# A minibinder on the strands and helices of a PqqD family protein

The binder covers a surface made of β-strands, their connecting loops and an adjoining group of helices. The target is a PqqD family protein from the Bacteroidota/Chlorobiota group. Every structure and every effect on binding described here is computed, not measured.

Target sequence: MAAQYTPHPDVSFTSLDESESVLLHMKTKQYYSLNETGTFIWDAFQQGATVEDIAERLTEVYDIERDDALEYVAGFFEELSSEGLVQRVDGP

Starting binder: RKFKGEPGMTRRIFNLDDATEEEAIRLLRIVRKMIVEKLRELRETDDEELREQIEWLKDMFRELKKKVSNPEIREEAERFLEEVLSQ

Backbone model:
């Protein structure tokens, strides 16, 4: 089963333009820039999309195959988790 | 559209104390936008966690203002703080 995540309550998001966004961890005071792809992923995630949902959406917008999209999105969330920007949900 | 495959996230600053004046100015604008957006959300939903988040952002904004020597930017930042403290 693929890992699932929820938003971290200490992380604030804002969009700078269509292709760049910022994540700010309010307790560690570290900030991160998201590029166009990262913004796409985070925006869908904030609306409740799962890793699998987001990967599917990537294939609808970009020229990337489903398995490659899934690997990319899963890796993105692993990076977010390693920085404390999302909370990993223990699956059943 | 063409998928580039680049990493989607880049860490910019490890510690606010290490921020340059230019980075502090950029962060002031970012944090201001976050405060405004969260104050708007607060008007829709009275949430204690949201109030705590806004106070953290105000504190961060104050610290960032200290790093800026440009008087116009400092005065604009001070006016913003005065406005939001009344909310």

The 87-residue binder lays a strand along the target's Tyr31 to Ser33, flanked by two helices and an N-terminal loop. Each round makes one replacement in the running best, initially the starting binder.

## The binder's second helix and strand

What is the predicted effect of L57A on binding? Negative. Leu57, in the second helix, rests against the target's Met26, whereas alanine makes no lasting contact. Losing this hydrophobic fit probably explains the setback, although contacts also shift elsewhere.

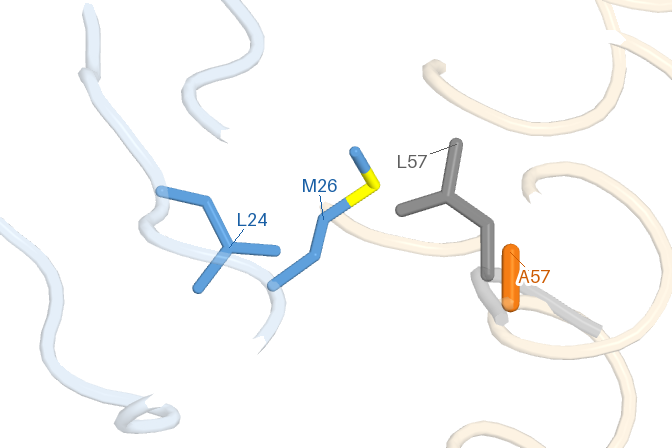
L57A beside the target's Leu24 and Met26, with the old side chain gray, the new one orange and target residues blue. In every panel, a dashed line is a polar contact in that particular model; the text counts only contacts that most of the models share.

Does F14V compromise recognition of the target? No, predicted recognition is essentially unaffected. The strand's Phe14 only grazes the target's Thr28 and Gln30, so its ring seems to offer little. Valine touches the target's Tyr31 without evident benefit, and phenylalanine stays.

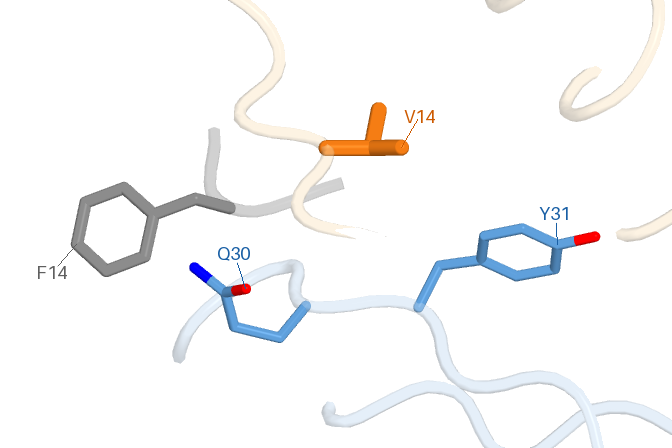
F14V with the target's Gln30 and Tyr31.

With Q53L, does the binder become less sticky? Yes, it is predicted to be far less sticky. Gln53, in the second helix, hydrogen-bonds to the backbone of the target's Pro9 and touches Met26. Leucine contacts Met26 and Lys29 but cannot form that bond, which may help hold the helix in position.

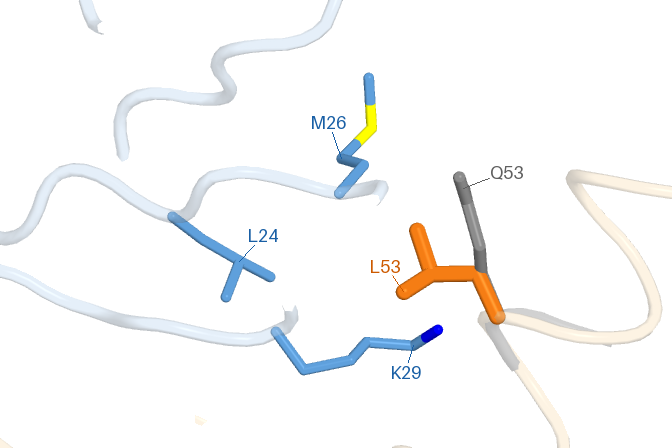
Q53L near the target's Leu24, Met26 and Lys29, with the old binder laid onto the new pose.

Is the R12P variant a stronger or weaker binder than the running best? Neither; its predicted binding is equivalent. Proline, which lacks a backbone NH, gives up Arg12's backbone bond to the target's Tyr31 and its contacts with Tyr31 and Ser33. New contacts from the binder's Phe14 and Asn15 may compensate.

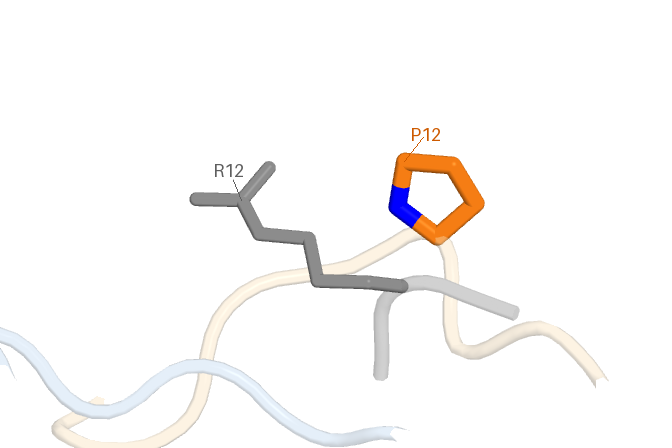
R12P, with the old binder laid onto the new pose and no target residue near enough to draw.

## The binder's N-terminal loop

Will the target be bound less tightly after R1M? No, about equally tightly in the prediction. Methionine loses Arg1's salt bridge to the target's Glu36 but keeps the backbone bonds to Val61 and Asp63 and the contact with Tyr62. The charge appears dispensable.

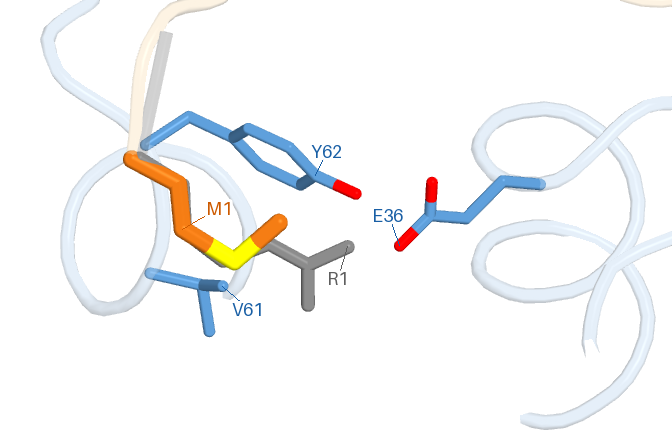
R1M with the target's Glu36, Val61 and Tyr62.

What is the computed effect of E6L on binding? Neutral. The backbone of Glu6 hydrogen-bonds to the target's Tyr72, while leucine merely brushes Asn35 and Tyr72. That bond seems to matter little on its own.

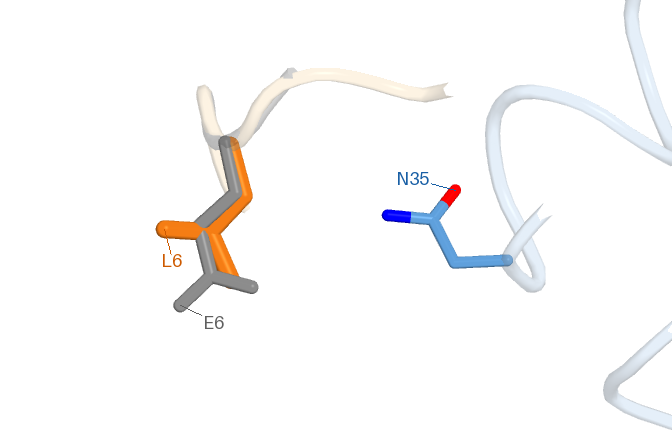
E6L near the target's Asn35.

Does G8I compromise recognition? No, modelled recognition is about the same. Isoleucine keeps Gly8's backbone bond to the target's Asn35 and trades a hydrogen bond to Tyr72 for nonpolar contact with Tyr72 and Phe76. There is apparently room for a side chain, but no net reward.

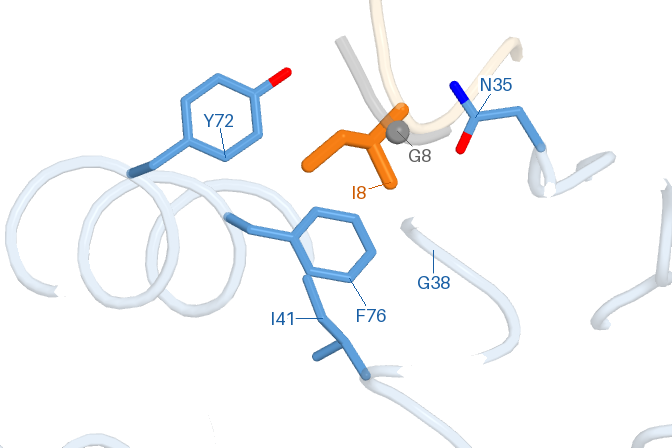
G8I among the target's Asn35, Tyr72 and Phe76.

## The binder's first helix and the loop before it

Does L16A make the binder less sticky? Yes, it is expected to be less sticky. The binder's Leu16, just past the strand, leans on the target's Lys29. Alanine loses that contact, and hydrogen bonds from the N-terminal loop rearrange. A methyl group may be too small to steady this region.

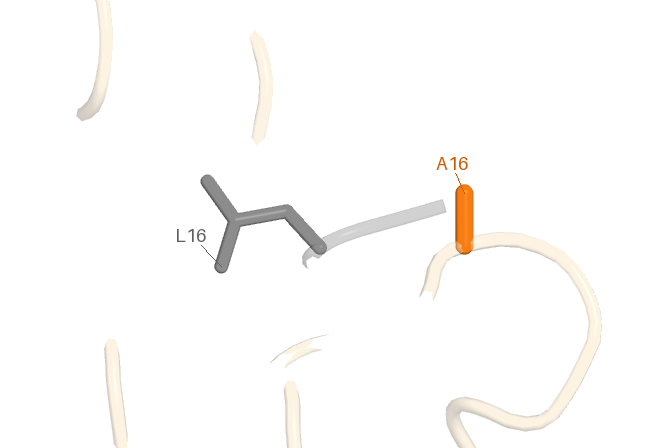
L16A, with the old binder laid onto the new pose and no target residue near enough to draw.

Which better describes the M34I variant, stronger or weaker than the running best? Neither; it is predicted to bind equivalently. Met34, in the first helix, lies across the target's Ser12, Phe13, Thr14 and Leu24. Isoleucine, similarly sized and nonpolar, reaches all but Phe13, which seems sufficient.

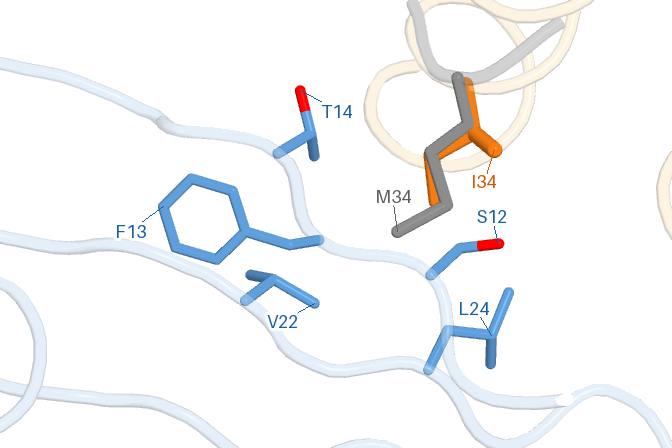
M34I facing the target's Ser12, Phe13, Thr14 and Leu24.

Will the target be held less tightly after K33F? Yes, the prediction is a looser hold. From the first helix, Lys33 hydrogen-bonds to the target's Thr14 and the backbone of Ser15. Phenylalanine instead meets the target's Leu16, a nonpolar contact that apparently cannot replace those bonds.

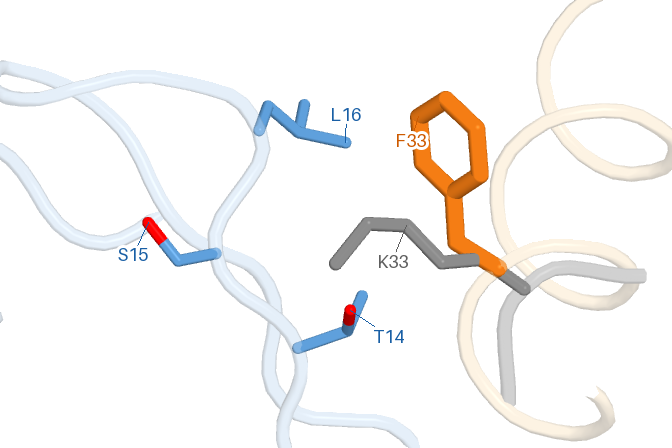
K33F with the target's Thr14, Ser15 and Leu16.

How does R26K affect predicted binding? Neutrally. Arg26, also in the first helix, forms a salt bridge with the target's Glu20 and a hydrogen bond with Tyr31. The shorter lysine keeps the charge but hardly reaches either, suggesting that these links contribute little.

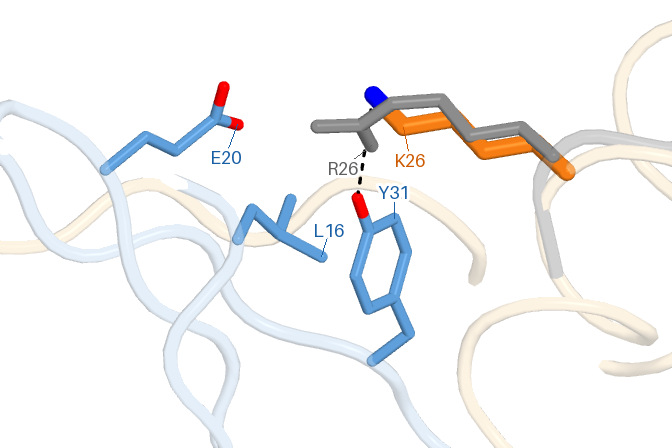
R26K near the target's Glu20 and Tyr31.

Does M34W compromise recognition? Yes, predicted recognition is severely compromised. Tryptophan retains methionine's contacts with the target's Ser12, Thr14 and Leu24 and exchanges Phe13 for Val22. Elsewhere, the binder's Ile13 and Leu16 lose their contacts. Since isoleucine also forgoes Phe13 without harm, the likelier cause is a bulky ring disturbing the fit.

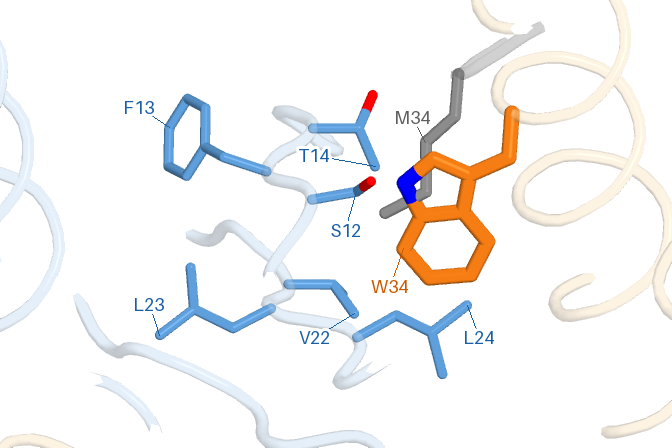
M34W against the target's Ser12, Phe13, Thr14, Val22 and Leu24.

## Both ends of the N-terminal loop

With M9R, is the binder less sticky? No, it is modelled as about equally sticky. Met9, just before the strand, nestles among the target's Tyr32, Leu34, Glu79, Leu80 and Leu85. Arginine keeps only Glu79, forming a salt bridge that may offset the lost nonpolar contacts.

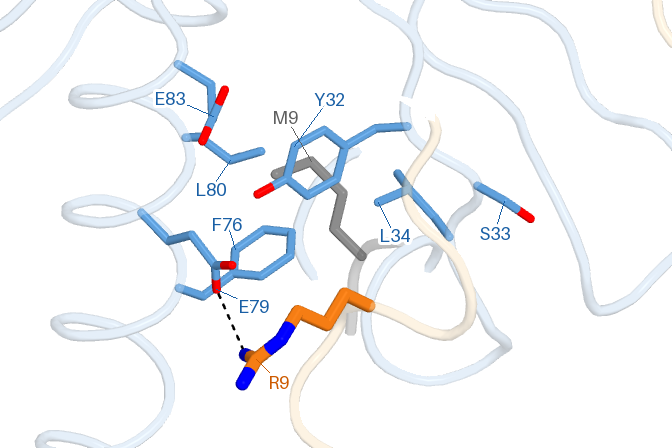
M9R with the target's Tyr32, Leu34, Glu79 and Leu80.

Is the R1T variant stronger or weaker than the running best? Neither; computed binding is equivalent. Threonine drops the salt bridge to the target's Glu36 yet preserves the backbone bonds to Val61 and Asp63 and still touches Tyr62. A long side chain seems unnecessary here.

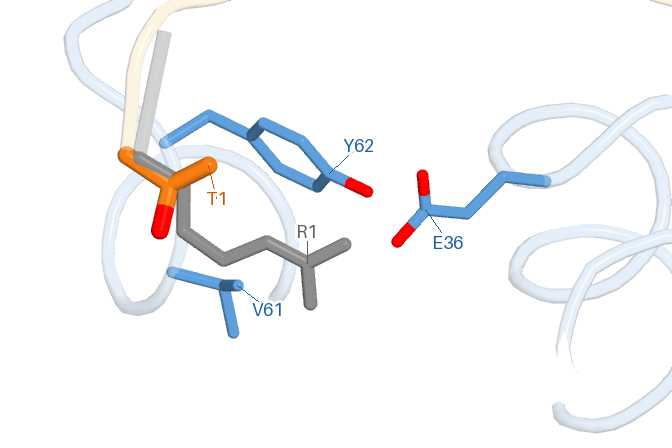
R1T beside the target's Glu36, Val61 and Tyr62.

Will the target be bound less tightly after R1N? No, predicted binding is about as tight. Asparagine also lacks the salt bridge to the target's Glu36, but still touches Tyr62 and bonds to the backbones of Val61 and Asp63. Arg1 stays, and the running best is still the starting binder.

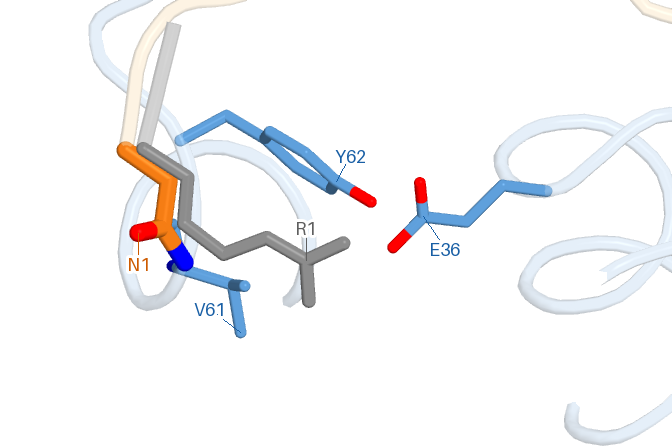
R1N near the target's Glu36, Val61 and Tyr62.

## The binder's strand and its flanking loops

What is the predicted effect of F14G on binding? Positive, and this becomes the running best. Where Phe14 skims the target's Thr28 and Gln30, glycine forms a backbone bond with Tyr31. The binder's Asn15 gains a hydrogen bond to the Thr28 backbone and contacts with Lys29 and Gln30, while its Arg12 loses the backbone bond to Tyr31. Because valine brings no gain here, glycine's flexibility or lack of a side chain may be what lets the strand settle into a better pairing.

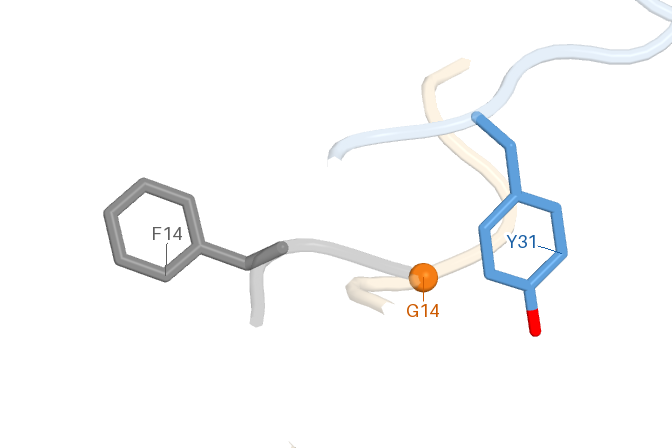
F14G beside the target's Tyr31, with the old binder laid onto the new pose.

Does M9F compromise recognition? No, predicted recognition is effectively unchanged. In the new running best, Met9 contacts the target's Tyr32, Leu34, Glu79 and Leu80. Phenylalanine lies against Phe76 and Glu79 instead, apparently an even trade, so methionine stays.

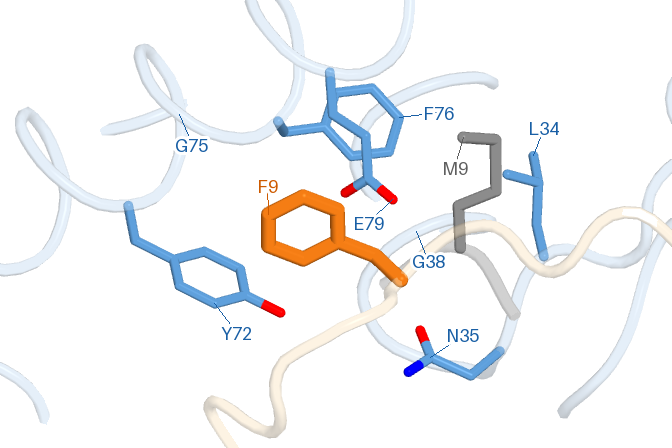
M9F with the target's Leu34, Phe76 and Glu79.

Does L16V leave the binder less sticky? No, it is predicted to be stickier, and valine joins Gly14 in the running best. The binder's Leu16 now touches the target's Leu24, Lys29 and Tyr31 and has a backbone bond with Lys29. Valine keeps everything except Leu24. The N-terminal loop also shifts, losing hydrogen bonds while bringing Phe3 against the target's Leu58 and Met9 against Tyr72 and Phe76. The local contacts alone do not explain the gain, though valine may suit an extended backbone while supplying bulk that alanine lacks.

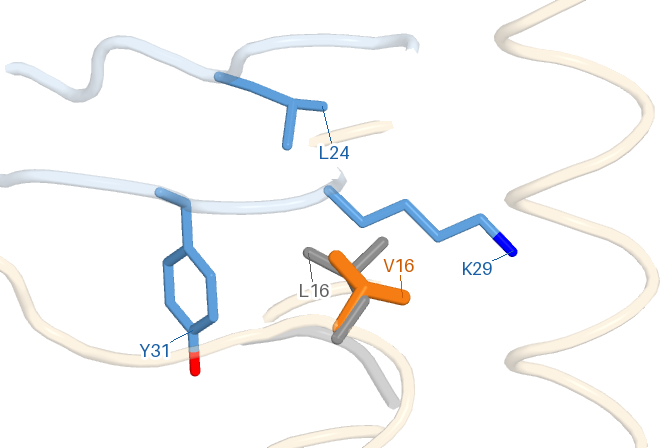
L16V with the target's Leu24, Lys29 and Tyr31.

Is the I13A variant a stronger or weaker binder than the running best? Neither; it is expected to bind equivalently, and isoleucine stays. The strand's Ile13 has a backbone bond with the target's Tyr31 and lies along Tyr31, Tyr32 and Ser33. Alanine makes no persistent contact, but the binder's Pro7 and Gly8 regain backbone bonds to the target's Asn35, which may compensate.

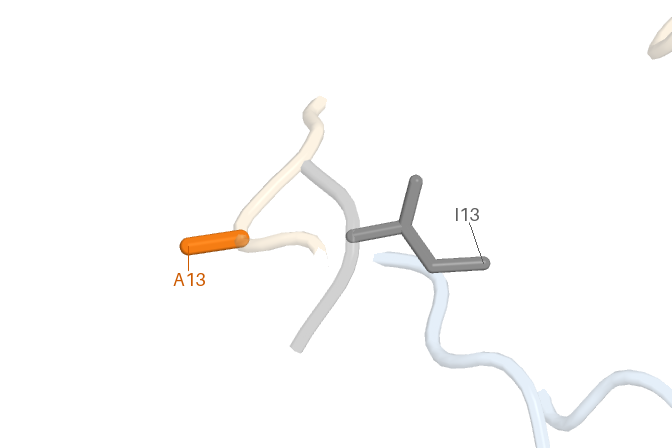
I13A, with the old binder laid onto the new pose and no target residue near enough to draw.

## What the target wants

The overall best design carries F14G+L16V. It is predicted to bind far better than the starting binder, with a confidently modelled interface.

Final binder: RKFKGEPGMTRRIGNVDDATEEEAIRLLRIVRKMIVEKLRELRETDDEELREQIEWLKDMFRELKKKVSNPEIREEAERFLEEVLSQ

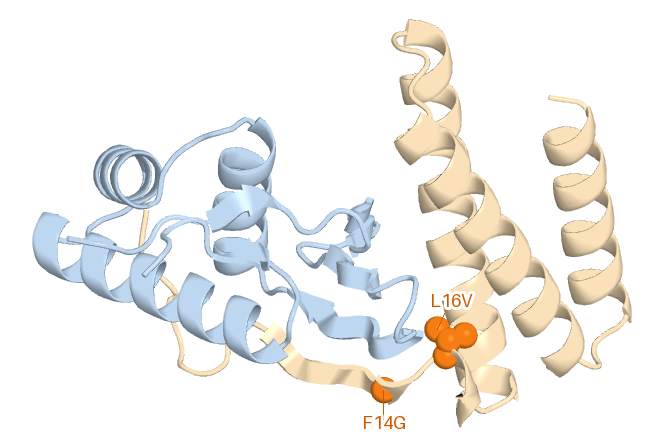
The final complex, with the target pale blue, the binder pale orange and the replaced side chains as orange spheres.

The predictions favor a binder whose backbone pairs with the target's Lys29, Tyr31 and Ser33. Glycine at binder position 14 suits that pairing, as does a compact, branched valine at 16, a position where alanine, tried only alongside Phe14, does worse than leucine.

In the binder's helices, they favor a leucine-sized side chain at 57 against the target's Met26, and methionine or isoleucine at 34 over Ser12, Thr14 and Leu24. They also favor hydrogen-bond donors at binder positions 33 and 53, with lysine reaching the target's Ser15 and glutamine the Pro9 backbone. The things to avoid are nonpolar replacements for those donors, tryptophan at 34, and trimming 57 or 16 to alanine.

Binder positions 1, 6, 8, 9, 12, 13 and 26 each tolerate the replacements tried, with no predicted gain. The binder's Phe3 also lies among the target's Leu58, Tyr62, Ile64 and Tyr72, but its importance remains untested.